# Mutations in a nanobody directed at a bacterial acyl carrier protein

The surface of the bacterial acyl carrier protein covered by the nanobody was largely helical, a patch of hydrophobic side chains bordered by acidic residues and short loops. All structures and outcomes described here were computed, so each change in binding is a prediction and not a measurement.

Target sequence: MMSLEQVFANALGIELATVNDALAYNSIPQWDSVAHMGLIAQLEDAYGMLLDTDDIIDMSSVGKAREILAKYDVVL

Starting nanobody: QVQLQESGGGLVQAGGSLRLSCAASGNIFSFDVVGWYRQAPGKEREFVAGINSRRTVYADSVKGRFTISRDNAKNTVYLQMNSLKPEDTAVYYCAAFDFPPKDDYWGQGTQVTVSS

Here is the predicted structure of the unmutated complex.
């Protein structure tokens, strides 16, 4: 199972070392609205689940993503 | 309240093409992103493509075959689907998202059937 940080790095096209819980939507140009949709799709594929639309919208940071995925029993 | 309406679905032979349209009752381009999803019977809903004012994104399974585009004058987003495969058979949904504020809007879907 790919780490959350690796999924973010792959989806956003950024270096793994720059991914941490404080990284946020729109805080870097690589994480805009279009990238967000691609990221969600890759998270769903990586962990075999579907995110509710509220959770898609609420996923404002890597740290928030960790909290949200815990609701779906994803062990990170 | 914005309403989204898909059109352009139908039956097509493998290798063929279809163009889907998503029209809105309000300004579809005021949303942060507009995209297409699809769902085949008995399968999970799947992201297909998304577009905002600056760029596009595609699922790996359709990259190179599908093109999302927008026509601001017609308030419409399109999905051009080329080189269609039986695996592309699904109901295709148009969706629009605003991340702040927290809103999402979905169309009713249009059926695409690709025969072998």
């Amino acid at each position: 199972m790919m780490s959350l940080e690796q999924v973010f790095a792959n989806a956003l096209g950024i270096e793994l070392a720059t991914v941490n819980d404080a990284l946020a939507y729109n805080s870097i140009p690589q994480w805009d609205s279009v990238a967000h949709m691609g990221l969600i799709a890759q998270l769903e594929d990586a962990y075999g689940m579907l995110l509710d639309t509220d959770d898609i919208i609420d996923m404002s940071s890597v740290g928030k993503a960790r909290e949200i995925l815990a609701k779906y029993d994803v062990v990170l | 309240q914005v309403q989204l309406q898909e059109s352009g679905g139908g039956l097509v032979q493998a290798g063929g093409s279809l163009r889907l349209s998503c029209a809105a009752s309000g300004n579809i381009f005021s949303f942060d992103v507009v995209g297409w999803y699809r769902q085949a019977p008995g399968k999970e809903r799947e992201f297909v493509a998304g577009i905002n004012s600056r760029r596009t994104v595609y699922a790996d399974s359709v990259k190179g075959r599908f093109t999302i585009s927008r026509d601001n004058a017609k308030n419409t987003v399109y999905l051009q689907m080329n080189s269609l495969k039986p695996e592309d058979t699904a109901v295709y949904y148009c969706a629009a998202f605003d991340f702040p504020p927290k809103d999402d809007y979905w169309g009713q879907g249009t059926q695409v059937t690709v025969s072998s």

Residues are numbered sequentially along each chain, without an antibody numbering scheme. In the starting model, CDR1 and CDR2 met the target around its Asp32, Ser33 and Val34, while CDR3 extended across its Tyr25, His36, Met37, Thr53, Ile57 and Asp58. Framework residues also reached target Met37, Ala41 and Leu50. All mutations were in the nanobody, and each mutant was compared with the working design, the best obtained up to that point.

## Arg54Asn + Asp98Leu

The predicted grip of the Arg54Asn + Asp98Leu mutant on the target was about as tight as before. Arg54 in CDR2 had formed a salt bridge with target Asp32, whereas asparagine made no persistent contact. Position 98 in CDR3 only grazed target Ile57 with either side chain, and framework Arg45 gained a hydrogen bond to the backbone of target Leu51. The salt bridge may have been dispensable, although compensation could not be excluded. Neither mutation was kept.

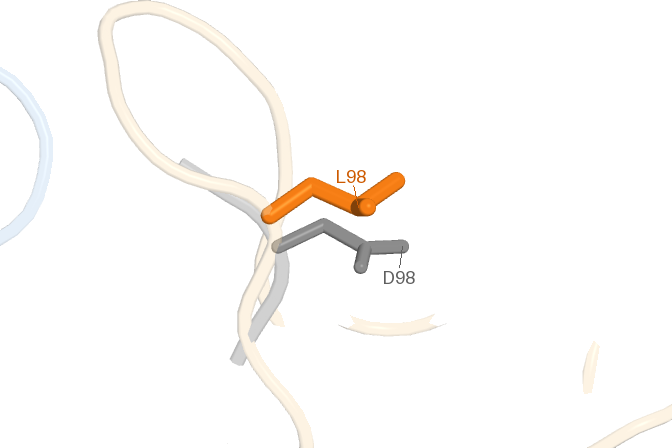
Asp98Leu, with no target residue near enough to be drawn; close-ups show the old side chain in gray, the new one in orange and target residues in blue. These views use one predicted model apiece and draw its polar contacts as dashes; the text counts only contacts that most of the models share.

## Val57Leu

Introducing Val57Leu produced a decline in predicted binding. Val57 in CDR2 had rested against target Val34, and the mutant could not be placed on the target with confidence. Leucine is similarly hydrophobic but longer, and the contacts did not reveal why it fared worse. Valine was retained.

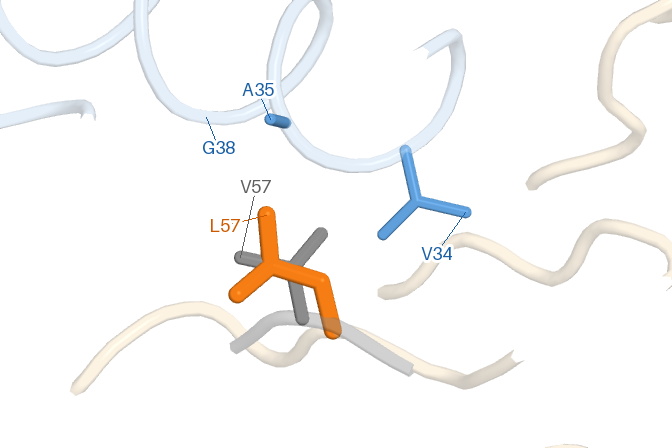
Val57Leu beside target Val34, Ala35 and Gly38.

## Gly50Trp

The Gly50Trp mutant was dropped, as it was predicted to bind far worse. Gly50 in CDR2 lay at the edge of contact with target Val34, and no reliable complex emerged with tryptophan. The small gap above the glycine probably could not accept an indole ring.

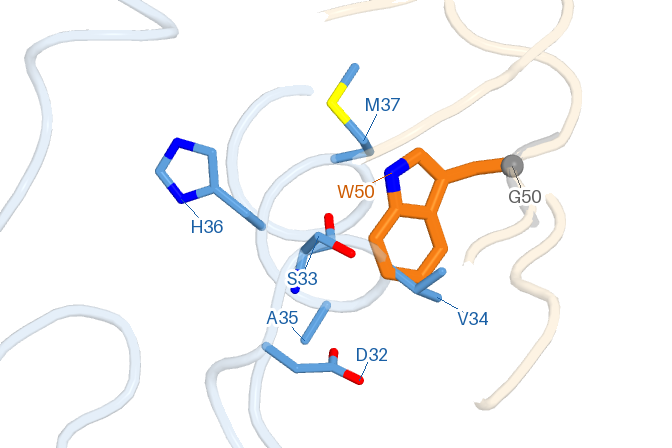
Gly50Trp laid onto the earlier design's pose, with target Asp32 through Met37.

## Arg54Leu + Phe97Lys

Carrying Arg54Leu + Phe97Lys, the nanobody was expected to be a much weaker binder than the working design. The pair removed the salt bridge to target Asp32 and the CDR3 ring that lay against target Met37, Thr53 and Ile57, leaving the binding mode uncertain. Placing a charge on that mostly nonpolar patch was a plausible cause, but the two effects were not separated. Both mutations were discarded.

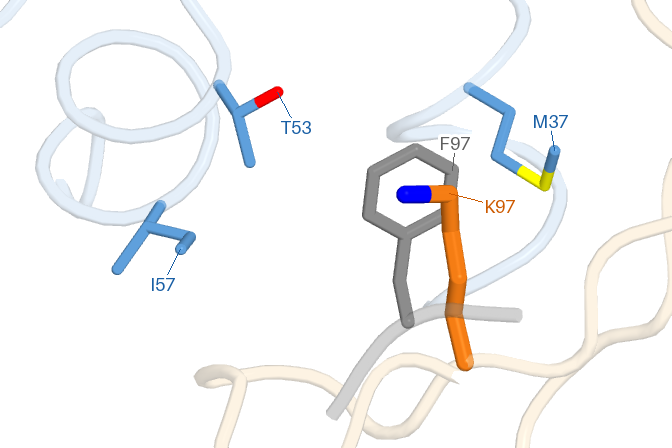
Phe97Lys with target Met37, Thr53 and Ile57.

## Phe99Arg

After Phe99Arg, modelled binding deteriorated. Phe99 in CDR3 had nestled among target Tyr25, Ser33, His36 and Ile57, and the arginine mutant had no well-defined placement. A flexible, charged side chain presumably filled this partly aromatic site less well than a flat ring, so phenylalanine stayed.

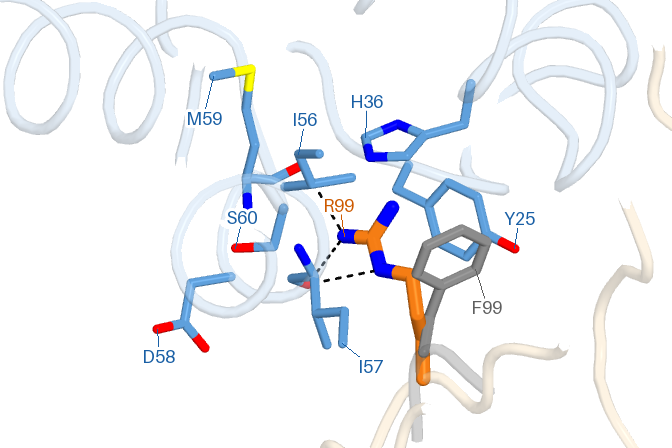
Phe99Arg with target Tyr25, His36 and Ile56 through Ser60.

## Lys102Gly

With Lys102Gly, the computed hold on the target was essentially no tighter or looser. Lys102 in CDR3 had lain along target Ile57 and Asp58 and formed a salt bridge with the latter, while glycine merely brushed Ile57. The ion pair apparently contributed little, as is common where water competes for charged groups. The mutation was not adopted.

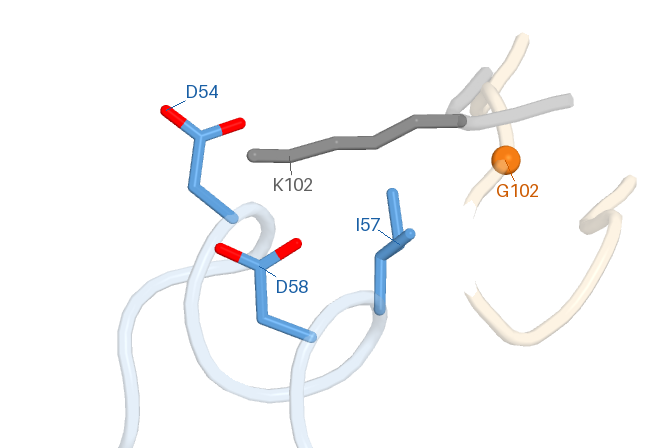
Lys102Gly with target Asp54, Ile57 and Asp58.

## Val57Ile

Val57Ile brought a fall in predicted binding and was set aside. Isoleucine preserves the branching of the valine that touched target Val34 and adds a single carbon, yet the mutant could not be positioned reliably. Both larger aliphatic residues had thus fared poorly in the starting design, without an explanation from the contacts.

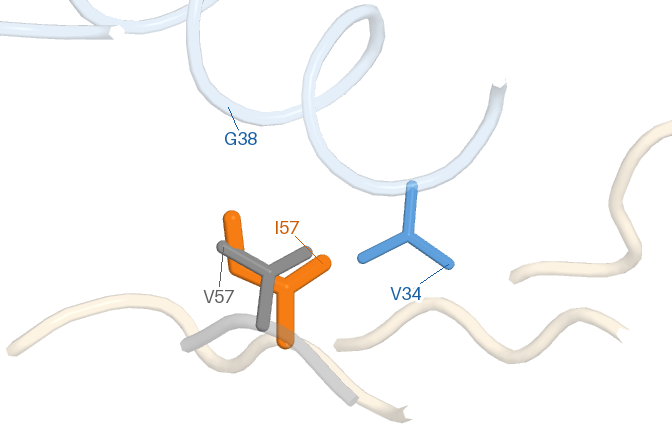
Val57Ile beside target Val34 and Gly38.

## Gly50Ser

The Gly50Ser mutant was rejected, with poorer computed binding. The slight contact of glycine with target Val34 gave way to an uncertain complex. The penalty was smaller than for tryptophan, consistent with a cramped position where even a small side chain carried a cost.

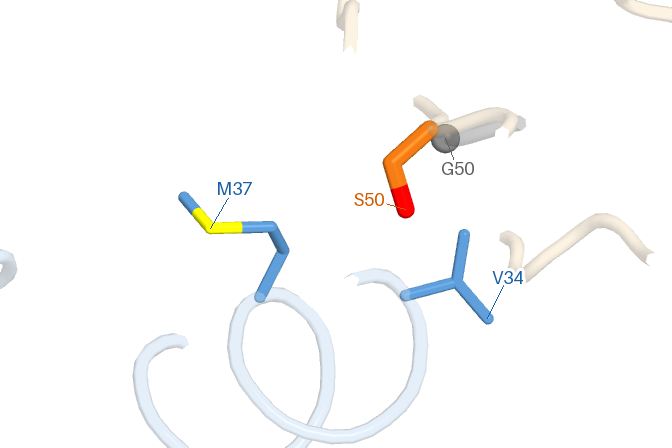
Gly50Ser with target Val34 and Met37.

## Phe97Asn

With Phe97Asn, the nanobody was probably a far weaker binder than the working design, according to the prediction. The ring that had covered target Met37, Thr53 and Ile57 became a short polar amide, and no dependable pose was obtained. This single mutation showed that position 97 mattered in its own right, most likely by burying hydrophobic surface. It was not kept.

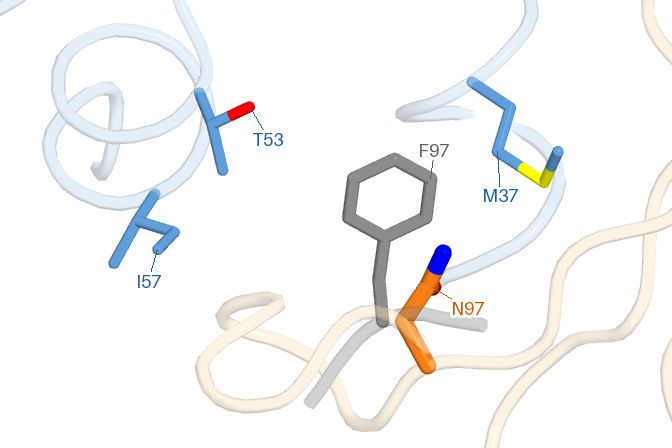
Phe97Asn with target Met37, Thr53 and Ile57.

## Val33Met

Predicted binding worsened after Val33Met. The nanobody's Val33, in CDR1, had sat against target Ser33 and Met37, whereas the methionine mutant had no clear position on the target. The longer side chain may have crowded the target helix, and valine was retained.

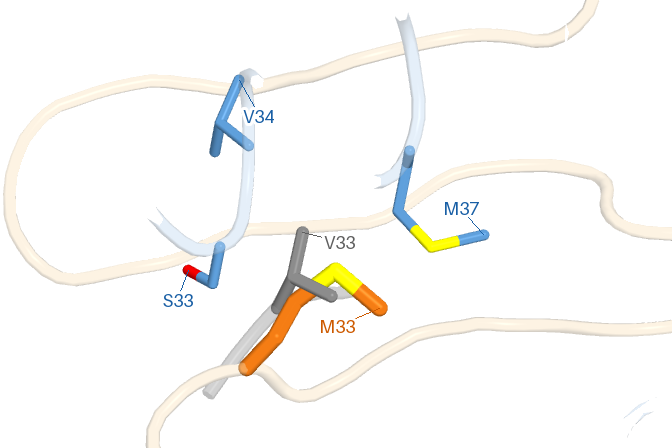
Val33Met with target Ser33, Val34 and Met37.

## Phe97Tyr

The Phe97Tyr mutant had a looser predicted grip than the working design and was discarded. Tyrosine preserved the ring that had met target Met37, Thr53 and Ile57, but the complex was again uncertain. The loss was smaller than with asparagine, suggesting that the ring was useful and the added hydroxyl poorly accommodated.

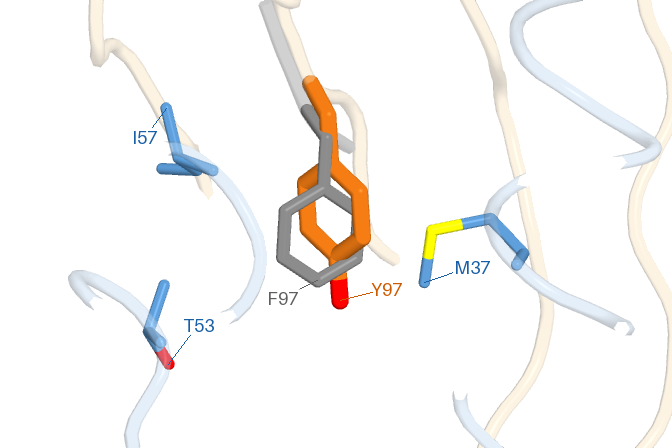
Phe97Tyr with target Met37, Thr53 and Ile57.

## Asp104Gly

Introducing Asp104Gly gave a large improvement in predicted binding. Asp104 in CDR3 had hydrogen-bonded to target Thr53 and leaned on Ile57, but it also placed a negative charge near target Asp54. Glycine only skimmed Thr53 and Ile57, so relief of the repulsion may have outweighed the lost hydrogen bond. Greater loop flexibility could also have contributed.

Contacts shifted elsewhere as well. Framework Tyr37 gained a hydrogen bond to the backbone of target Met37, the nanobody's Glu44 moved from target Leu50 to Asp45, and its Arg45 took up the contact with Leu50. Phe97 lost contact with target Ile57, as did Trp106 with target Thr53. This mutant became the working design.

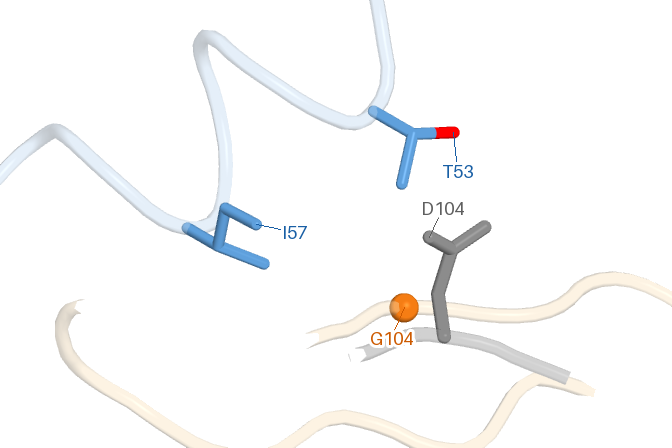
Asp104Gly with target Thr53 and Ile57.

## Arg55Trp

The Arg55Trp mutant was abandoned, being predicted to bind far worse. Arg55 in CDR2 had both paired with target Asp32 and lain against target Val34, and no trustworthy pose was found with tryptophan. Arginine seemed suited to this boundary because it offers a charged tip on an aliphatic stem, although the bulk of tryptophan may have mattered as much as the lost charge.

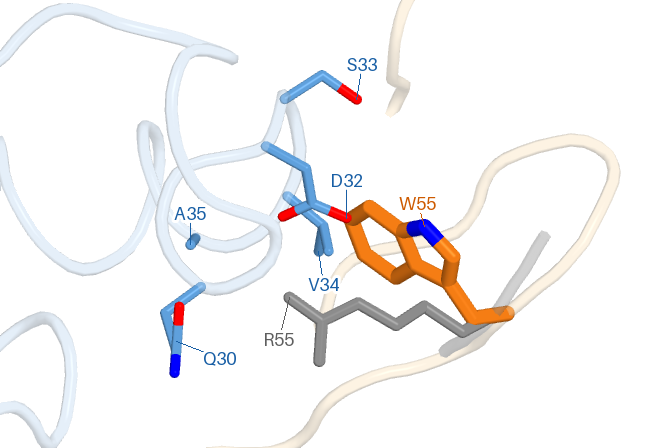
Arg55Trp laid onto the earlier design's pose, with target Gln30 and Asp32 through Ala35.

## Pro100Ser + Asp103Glu

Carrying Pro100Ser + Asp103Glu, the nanobody was expected to bind more strongly than the working design. Pro100 had touched target Tyr25, whereas serine had no lasting contact, and position 103 stayed marginal to target Ile57. The gains appeared elsewhere in CDR3, where Phe97 recovered its contact with target Ile57 and Lys102 settled against target Asp58. The loop may have seated better, but neither mutation could be credited alone. Both were carried forward.

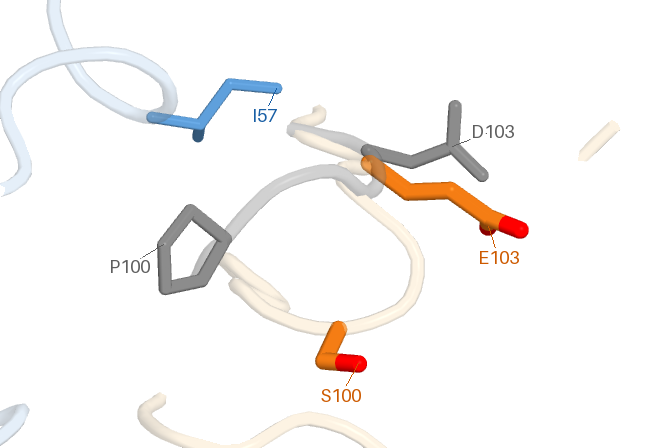
Pro100Ser + Asp103Glu with target Ile57, the old binder laid onto the new pose.

## Phe97Tyr

Computed binding deteriorated when Phe97Tyr was made in the current working design. This time the pose was defined, and tyrosine touched the same target residues as phenylalanine: Met37, Ile56 and Ile57. The contacts therefore did not explain the loss, though the cost of burying a hydroxyl among nonpolar groups would fit both tyrosine mutants. Phenylalanine remained.

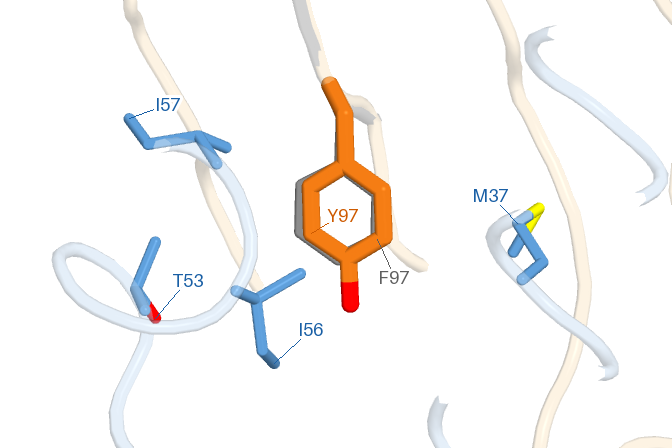
Phe97Tyr with target Met37, Thr53, Ile56 and Ile57.

## Val57Leu

In this background, Val57Leu tightened the predicted grip and was added to the working design. Leucine, like valine, lay against target Val34 and may have covered it more fully. The same mutation had been unfavorable in the starting design, so its value evidently depended on the CDR3 changes made since, in a way the contacts left unexplained.

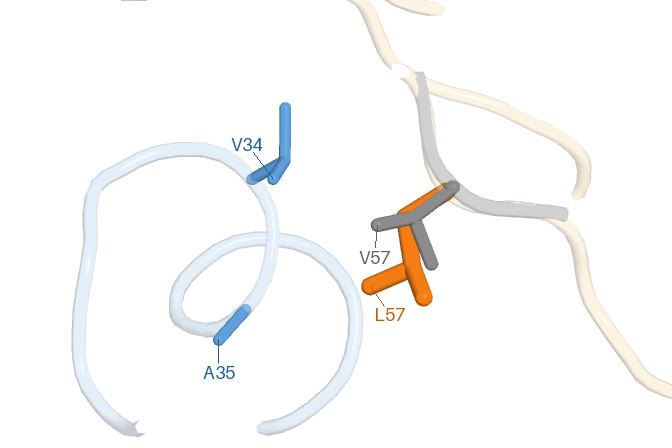
Val57Leu beside target Val34 and Ala35.

## Val33Gly

Introducing Val33Gly produced no appreciable shift in predicted binding. The nanobody's valine had contacted target Ser33, Val34 and Met37, while glycine only just reached Ser33 and Met37. Together with the methionine result, this suggested that the position tolerated lost bulk better than added length, although the backgrounds differed. The working design was unchanged.

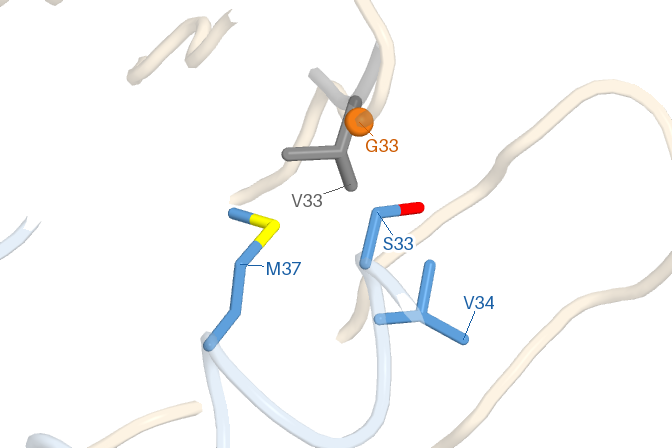
Val33Gly with target Ser33, Val34 and Met37.

## The resulting design

The best design carried Val57Leu + Pro100Ser + Asp103Glu + Asp104Gly. It was predicted to bind far better than the starting nanobody, and its interface was modelled with confidence.

Final nanobody: QVQLQESGGGLVQAGGSLRLSCAASGNIFSFDVVGWYRQAPGKEREFVAGINSRRTLYADSVKGRFTISRDNAKNTVYLQMNSLKPEDTAVYYCAAFDFSPKEGYWGQGTQVTVSS

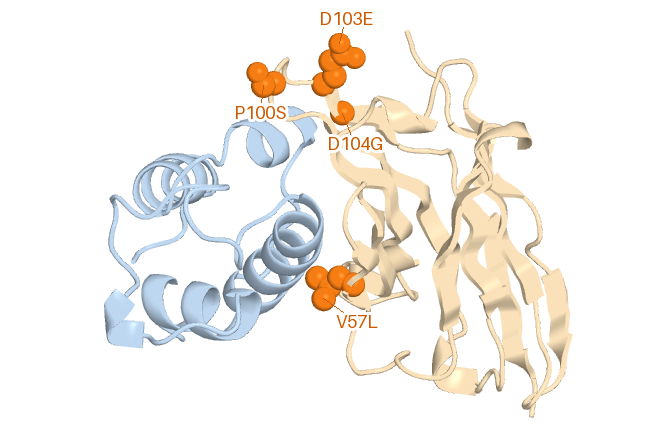
The whole final complex, with the target in pale blue, the nanobody in pale orange and the side chains that differ from the start as orange spheres.

## What the predictions favored against this target

The predictions favored two aromatic anchors in CDR3: Phe97 on target Met37, Ile56 and Ile57, and Phe99 among target Tyr25, Ser33, His36 and Ile57. In CDR2 they favored Arg55, spanning target Asp32 and Val34, with glycine at position 50 and an aliphatic residue at position 57, where leucine was preferred only after CDR3 had changed. Hydrogen bonds from Asn52 to target Asp32 and Ser33, and framework contacts through Tyr37, Arg45 and Phe47, supported the final model but were not tested by mutation.

The features to avoid were polar or charged replacements for either anchor, even tyrosine at position 97, a side chain at position 50, tryptophan at position 55 and a long residue at nanobody position 33. Salt bridges from Arg54 and Lys102 appeared dispensable. The largest predicted gain came from glycine at position 104, which argued for keeping negative charge away from target Asp54, even at the cost of a hydrogen bond.